# Designing a minibinder against a Pteridaceae cysteine proteinase inhibitor

The target was a cysteine proteinase inhibitor from Pteridaceae.

Target sequence: MAALGGIVEQQNNQEFSNLAKFAVDEHNTRENKQLSFIQLVSSKKQVVSGILYHLIVEVESEGLKKLYEAKVLEKAWQNFKSLESFVPYHGGKRQ

Starting binder sequence: SLYVSEEEYQKLKEAFREAYEYFKARGKTVEEAYAIMKKVMGPELADEVEVIREIFKELDAEDQ

Predicted structure:
């Protein structure tokens, strides 16, 4: 992150994919939904009171592929994760 | 090195006060807390971790 609160793009990896799966599972539980995780499309980090991950996640819902933006706050030193937002993503990312 | 304004630094200081208190409550020194933060935040955030270390040093000094 170039400045405090700036967003730093990351290469996807298994750890970030696990955070994306956490986000989908948490969203499903909170909203009584059945989205199926397909893949992590992109990930970015932001230093706040921990690391806020900005994840673009591809899921399947009722036979259709959809993109969501998930924000997950992680404070790894205290084993804390929290889904902060999970909203449809309309940024035109088709690749 | 990461450069932050005084205003940005103070915002980060308040944001990481909880982390500092978490480590202090568990008997960690600033350097022990720094080592843990370095491990869990990863090498791509090394500059940010150095700013957090300075924050922890300041908070520790205020406690003296």
């Amino acid at each position: 992150m170039a400045a405090l609160g700036g967003i730093v793009e990351q290469q996807n990896n298994q750890e970030f994919s696990n955070l994306a799966k956490f986000a989908v599972d948490e969203h499903n539980t909170r909203e009584n939904k059945q989205l199926s995780f397909i893949q992590l499309v992109s990930s970015k980090k932001q230093v706040v009171s921990g690391i806020l991950y900005h994840l673009i996640v591809e899921v399947e819902s009722e036979g259709l592929k959809k993109l969501y933006e998930a924000k997950v706050l992680e404070k790894a030193w205290q084993n804390f994760k929290s889904l902060e937002s999970f909203v449809p993503y309309h940024g035109g990312k088709r690749q | 090195s990461l450069y932050v304004s005084e205003e940005e630094y103070q915002k980060l200081k308040e944001a990481f006060r909880e982390a500092y208190e978490y480590f202090k409550a568990r008997g960690k020194t600033v350097e022990e807390a720094y080592a843990i933060m370095k491990k869990v935040m990863g090498p791509e955030l090394a500059d940010e971790v150095e700013v957090i270390r300075e924050i922890f040093k300041e908070l520790d000094a205020e406690d003296q």

All structures and effects on binding described here were computed, not measured.

## Step 1: p.Phe16Leu and p.Ala19Tyr

Binding after p.Phe16Leu and p.Ala19Tyr was predicted to be much weaker. In the binder's first helix, Phe16 had rested against target Val47, Val48 and Ser49, and Ala19 against target Trp77. The mutant could not be placed reliably on the target. Leucine may have covered too little surface, or tyrosine may have crowded Trp77. The starting design remained the template, the best design so far and the basis for further mutations.

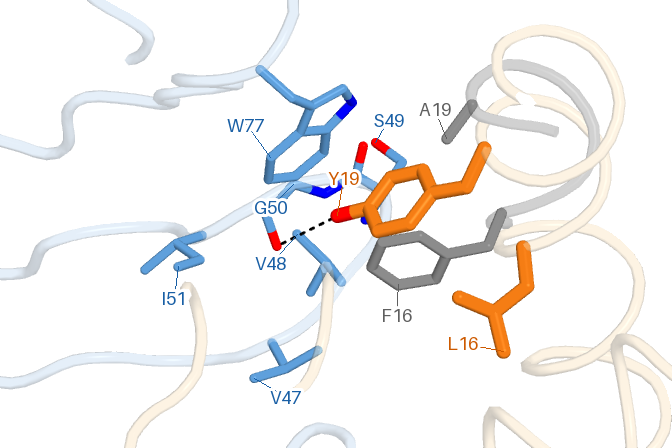
Binder p.Ala19Tyr and p.Phe16Leu, with old side chains in gray, new ones in orange, and target Val47 to Ile51 and Trp77 in blue. In every panel, a dashed line is a polar contact in that particular model; some don't hold up in repeat predictions, and the text doesn't count them.

## Step 2: p.Leu2Lys, p.Glu18Arg and p.Glu44Asn

These mutations rendered the binder less potent in its predicted binding. Binder Glu18 and Glu44 had formed salt bridges with target Lys75 and Lys45, respectively. Arg18 found no stable partner, Asn44 instead hydrogen-bonded to target Gln10, and position 2 lost a faint contact with target Met1. Giving up two charge pairs was the likeliest cost, and the template stood.

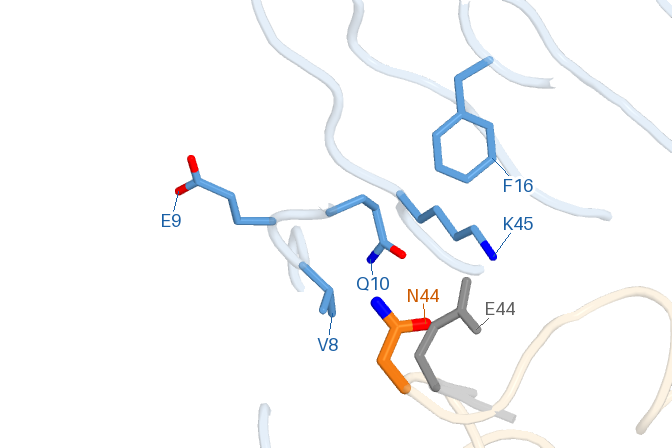
Binder p.Glu44Asn near target Val8, Glu9, Gln10 and Lys45.

## Step 3: p.Phe16Trp and p.Met41Tyr

In silico, p.Phe16Trp with p.Met41Tyr raised affinity for the target. Binder Trp16 kept target Val48 and Ser49, exchanged Val47 for Trp77, and hydrogen-bonded to the Val48 backbone. In the second helix, Tyr41 retained methionine's contacts with target Val47 and Ile51, added Gly50 and Trp77, and hydrogen-bonded to the Gly50 backbone. Both new side chains combine a broad ring with a hydrogen-bond donor, which plausibly suited this loop's exposed backbone.

Elsewhere, binder Leu12 reached target Ala2, while Glu18 and Tyr22 gained hydrogen bonds to target Gln78 and the Trp77 backbone, respectively. Binder Ala15 drew back from target Ser49, and Leu45 from target Ile51. The double mutant became the template.

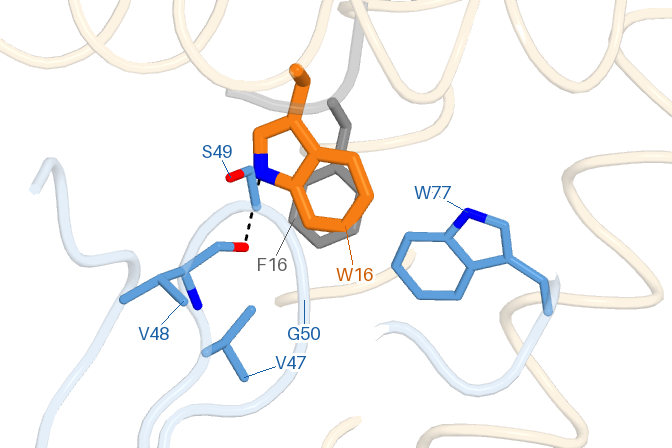
Binder p.Phe16Trp beside target Val47 to Gly50 and Trp77.

## Step 4: p.Ala15Lys and p.Val40Ala

The prediction flagged this pair for a possible large loss of affinity. Binder Ala15 had only grazed target Ala2 and Ser49, whereas Val40 had packed against target Ala76 and Trp77. No dependable complex emerged. Shortening valine may have removed useful nonpolar surface, though a long, charged lysine could also have interfered. Neither mutation was kept.

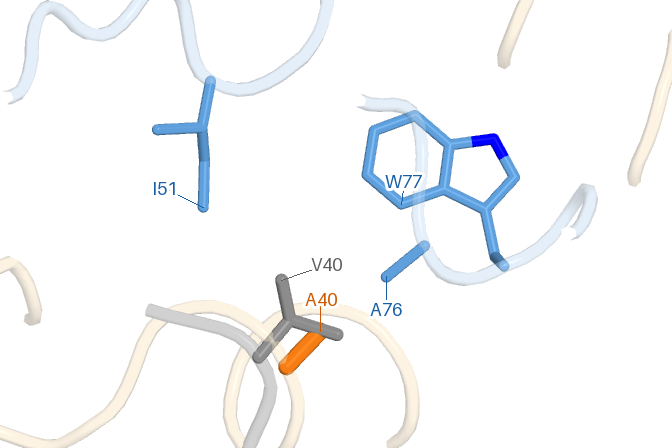
Binder p.Val40Ala with target Ile51, Ala76 and Trp77.

## Step 5: p.Leu2Lys, p.Glu18Arg and p.Met37Asp

Modelled binding after these three mutations was much weaker. In the template, Leu2 had contacted target Leu4, Glu18 had engaged target Lys75 and Gln78, and Met37 had lain against target Trp77. The mutant's position was uncertain. Charges beside two hydrophobic partners, and arginine facing a lysine, were all plausible penalties. The template was unchanged.

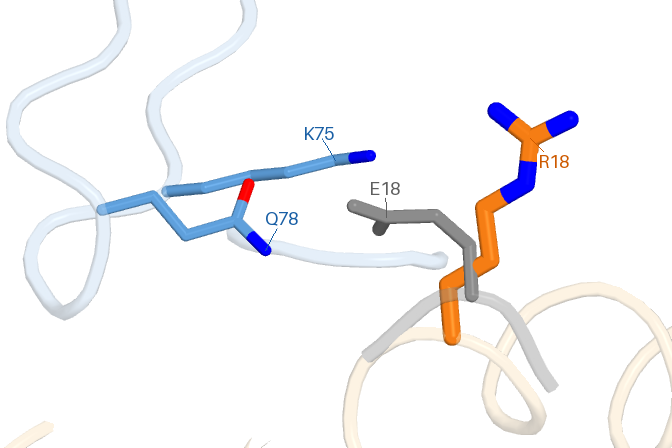
Binder p.Glu18Arg near target Lys75 and Gln78.

## Step 6: p.Leu45Tyr, p.Val51Ile and p.Ile52Val

This trio was predicted to render the binder far less potent at binding the target. Binder Tyr45, in a loop, kept leucine's contacts with target Lys45 and Val47 and added Val8. In the binder's third helix, Ile51 still met target Leu4, but Val52 scarcely reached it, unlike the original isoleucine. Looser packing or a poorly accommodated hydroxyl may have contributed, although the contacts did not explain so large a loss. The trio was discarded.

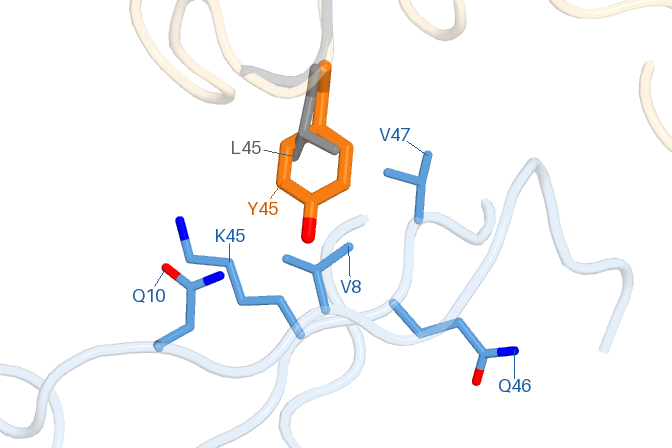
Binder p.Leu45Tyr among target Val8, Gln10, Lys45 and Val47.

## Step 7: p.Lys11His, p.Met37Tyr and p.Val40Ala

In silico, these mutations sharply lowered affinity. Binder Lys11 had only brushed target Ala2, but Met37 and Val40 had both pressed against target Trp77. The mutant had no trustworthy binding mode. A second loss involving p.Val40Ala cast suspicion on it, though the bulky Tyr37 could also have disturbed this patch. The template was retained.

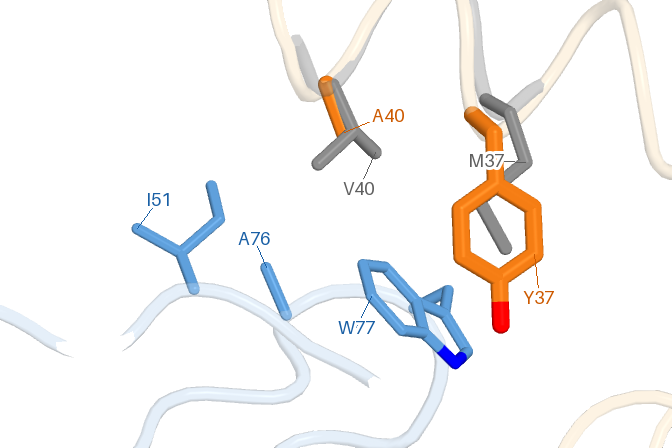
Binder p.Val40Ala and p.Met37Tyr beside target Ile51, Ala76 and Trp77.

## Step 8: p.Ala15His and p.Trp16Phe

A possible large affinity loss was the computed verdict on this pair. Binder Phe16 still touched target Val48 and Ser49, but lacked tryptophan's hydrogen bond to Val48 and its contact with Trp77. Binder Leu45 also lost target Lys45. Two new backbone hydrogen bonds, linking binder His15 to target Ser49 and binder Tyr41 to target Val48, did not compensate. This suggested that Trp16 mattered, without excluding a penalty from histidine. Both mutations were dropped.

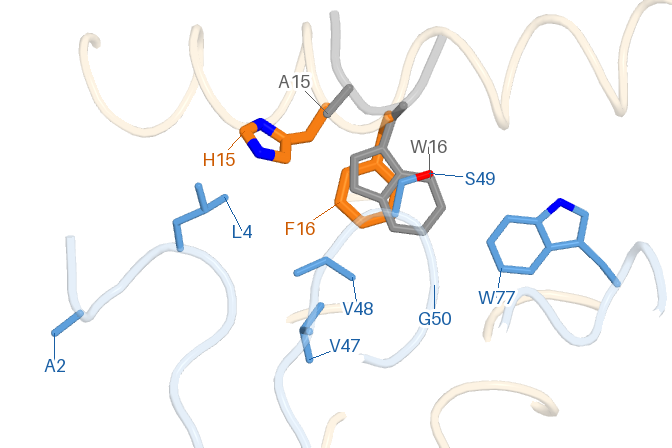
Binder p.Trp16Phe and p.Ala15His with target Ala2, Leu4, Val47 to Gly50 and Trp77.

## Step 9: p.Val4Ile, p.Ala19Leu and p.Glu48Ala

Binding after this set was expected to be much weaker. Binder Val4 had made only glancing contact with target Leu4, while Ala19 had met target Trp77 and Glu48 had lain across target Leu4 and Val47. No reliable arrangement was found. Leucine may have been too large at position 19, and alanine lacks the methylene groups through which glutamate can pack. The template stood.

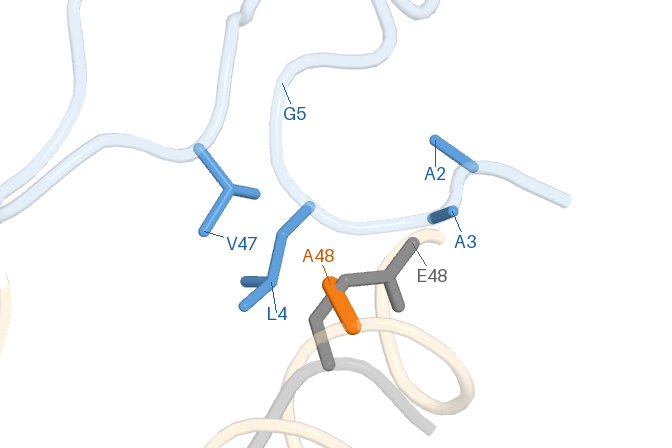
Binder p.Glu48Ala near target Ala2 to Gly5 and Val47.

## Step 10: p.Leu12Phe, p.Glu18Tyr and p.Val40Thr

Together these rendered the modelled binder far less potent at binding. Binder Leu12 had contacted target Ala2 and Leu4, Glu18 had paired with target Lys75, and Val40 had covered target Ala76 and Trp77. The mutant's placement was unresolved, leaving added bulk, lost charge and a hydroxyl in a nonpolar patch as candidate causes. None was carried forward.

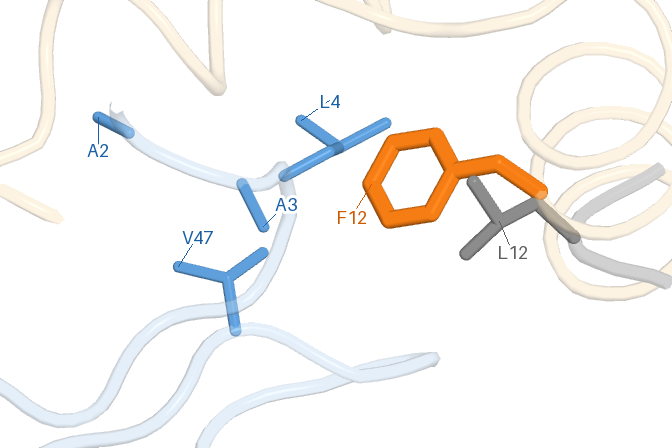
Binder p.Leu12Phe beside target Ala2, Ala3, Leu4 and Val47.

## Step 11: p.Lys11Glu, p.Glu18Asp and p.Tyr41Met

In silico, these mutations left affinity about the same. Binder Glu11 grazed target Ala2 as lysine had, and Asp18 preserved the salt bridge to target Lys75 but lost the bond to Gln78. Met41 kept target Val47 and Ile51 while giving up Gly50 and Trp77. Binder Leu2, Ala15 and Trp16 gained contacts with target Gly5, Ser49 and Gly50, respectively, perhaps offsetting those losses. Tyr41 thus appeared dispensable, but the template was not replaced.

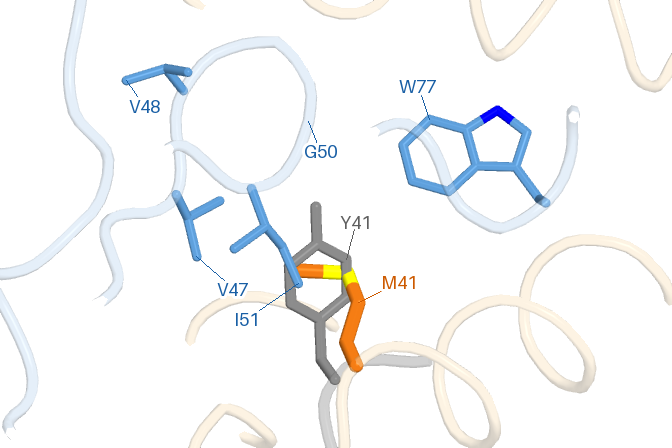
Binder p.Tyr41Met with target Val47, Val48, Gly50, Ile51 and Trp77.

## Step 12: p.Leu2Ser and p.Ala19Ile

The calculation flagged a possible steep fall in affinity for this pair. Binder Leu2 had rested on target Leu4 and Ala19 on target Trp77, and the mutant yielded no convincing complex. Tyrosine, leucine and isoleucine at position 19 had now all accompanied large losses. This suggested little room there, although none was tested alone. The template was kept.

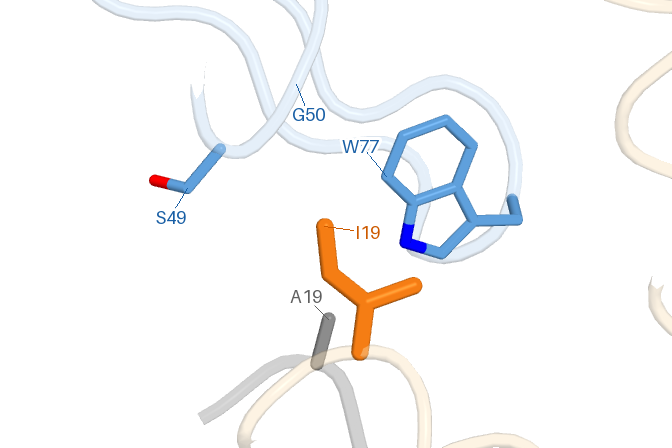
Binder p.Ala19Ile near target Ser49, Gly50 and Trp77.

## Step 13: p.Lys11Arg and p.Phe23His

Predicted binding after p.Lys11Arg and p.Phe23His was much weaker. Binder Lys11 had hardly touched target Ala2, whereas Phe23 had packed against target Trp77. The mutant could not be positioned with confidence. The smaller, more polar histidine ring seemed the likelier cause, and neither mutation was adopted.

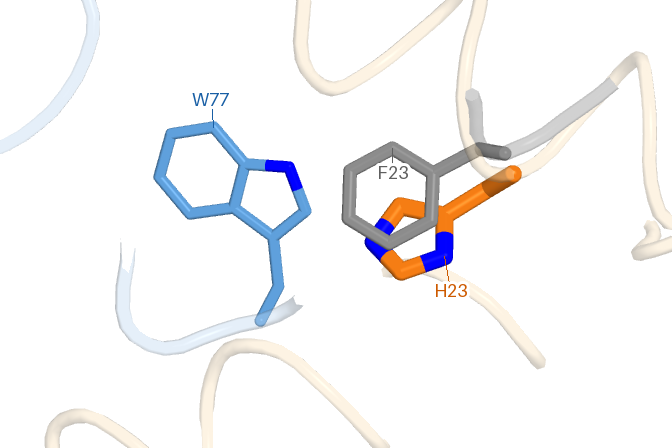
Binder p.Phe23His beside target Trp77.

## Step 14: p.Tyr41Met, p.Leu45Phe and p.Val51Ile

This combination rendered the binder more potent in its computed binding. Binder Phe45 kept target Lys45 and Val47 and extended to Val8 and Ile51. Binder Met41 held only target Val47 and Ile51, and binder Ile51 stayed against target Leu4. Binder Trp16 gained target Gly50, while Tyr22 lost its hydrogen bond to the target backbone.

Wider hydrophobic coverage by phenylalanine was a plausible explanation. The contrast with step 6 could not be assigned to tyrosine's hydroxyl alone, because binder positions 41 and 52 also differed. The triple mutant became the template.

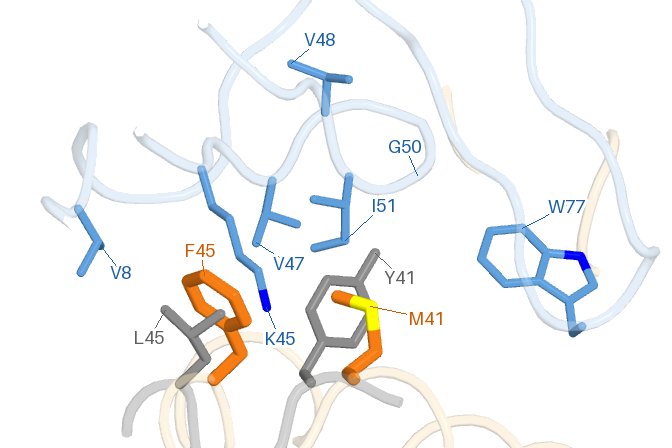
Binder p.Tyr41Met and p.Leu45Phe among target Val8, Lys45, Val47, Gly50, Ile51 and Trp77.

## Step 15: p.Glu44Val and p.Glu48Ile

In silico, p.Glu44Val with p.Glu48Ile greatly lowered affinity. Binder Glu44 had made a salt bridge with target Lys45 and a hydrogen bond to Gln10, while Glu48 had packed against target Leu4 and Val47. No well-defined complex was obtained. Valine can make neither polar interaction, which may explain the loss, though isoleucine could also have fitted poorly. The template kept both glutamates.

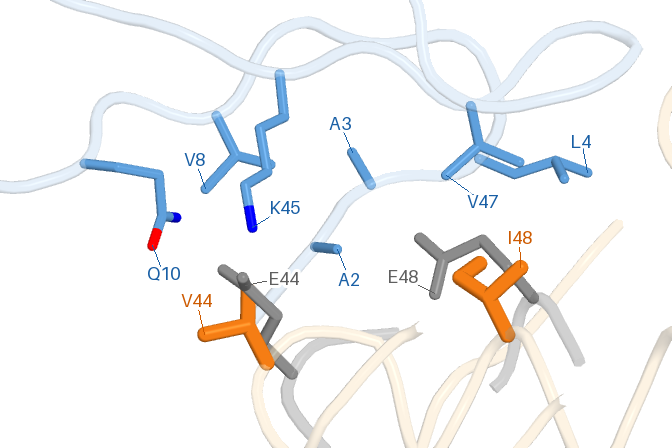
Binder p.Glu48Ile and p.Glu44Val near target Leu4, Val8, Gln10, Lys45 and Val47.

## Step 16: p.Tyr9Phe and p.Lys11Glu

The prediction flagged this pair for a possible affinity gain. In the binder's first helix, position 9 had no persistent target contact before or after, and position 11 continued merely to brush target Ala2. The contacts therefore did not explain the improvement. Both mutations entered the template.

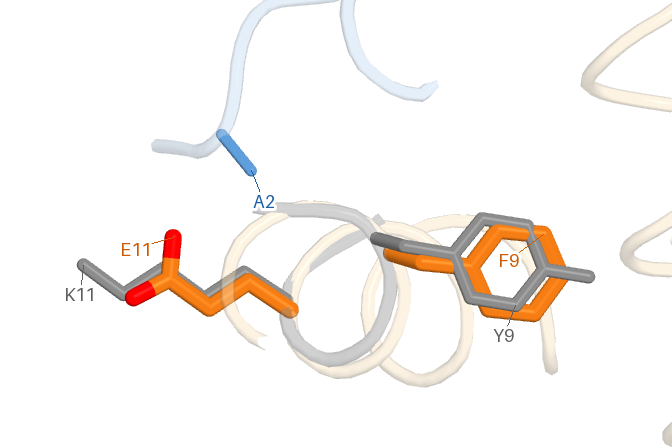
Binder p.Lys11Glu and p.Tyr9Phe with target Ala2.

## The final design

The template from step 16 was the best overall, with far better predicted binding than the start. It carried p.Tyr9Phe, p.Lys11Glu, p.Phe16Trp, p.Leu45Phe and p.Val51Ile.

Final binder sequence: SLYVSEEEFQELKEAWREAYEYFKARGKTVEEAYAIMKKVMGPEFADEVEIIREIFKELDAEDQ

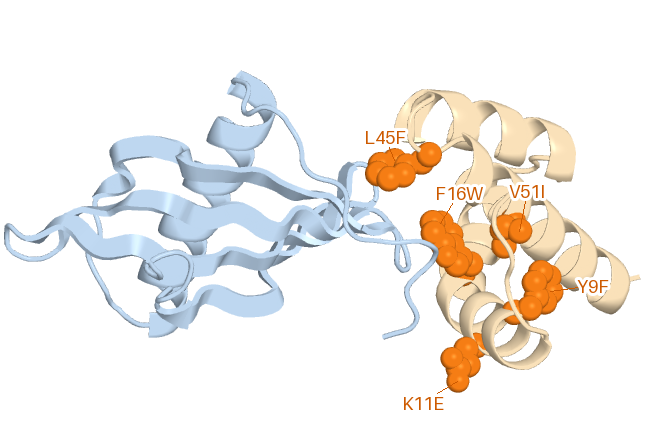
The final complex, with the target in pale blue, the binder in pale orange, and side chains that differ from the start as orange spheres.

## What the predictions favored

Because mutations always came in groups, these preferences remained inferences. The predictions favored tryptophan at binder position 16, where it packed along target Val48 to Gly50 and hydrogen-bonded to the backbone. It also helped enclose target Trp77, together with the binder's small Ala19, aromatic Tyr22 and Phe23, and nonpolar Met37, while Val40 covered neighboring target Ala76.

Hydrophobic Met41 and Phe45 on the binder suited the target's strand residues Val47 and Ile51. Target Leu4 was surrounded by the binder's aliphatic Leu2, Leu12, Ile51 and Ile52, along with Glu48. Acidic side chains were favored at binder positions 18 and 44, opposite target Lys75 and Lys45, with aspartate apparently tolerated at 18.

On the binder, the predictions argued against removing those negative charges, enlarging Ala15 or Ala19, shrinking Trp16, Val40 or Ile52, replacing Glu48, or making positions 23, 37 and 40 more polar.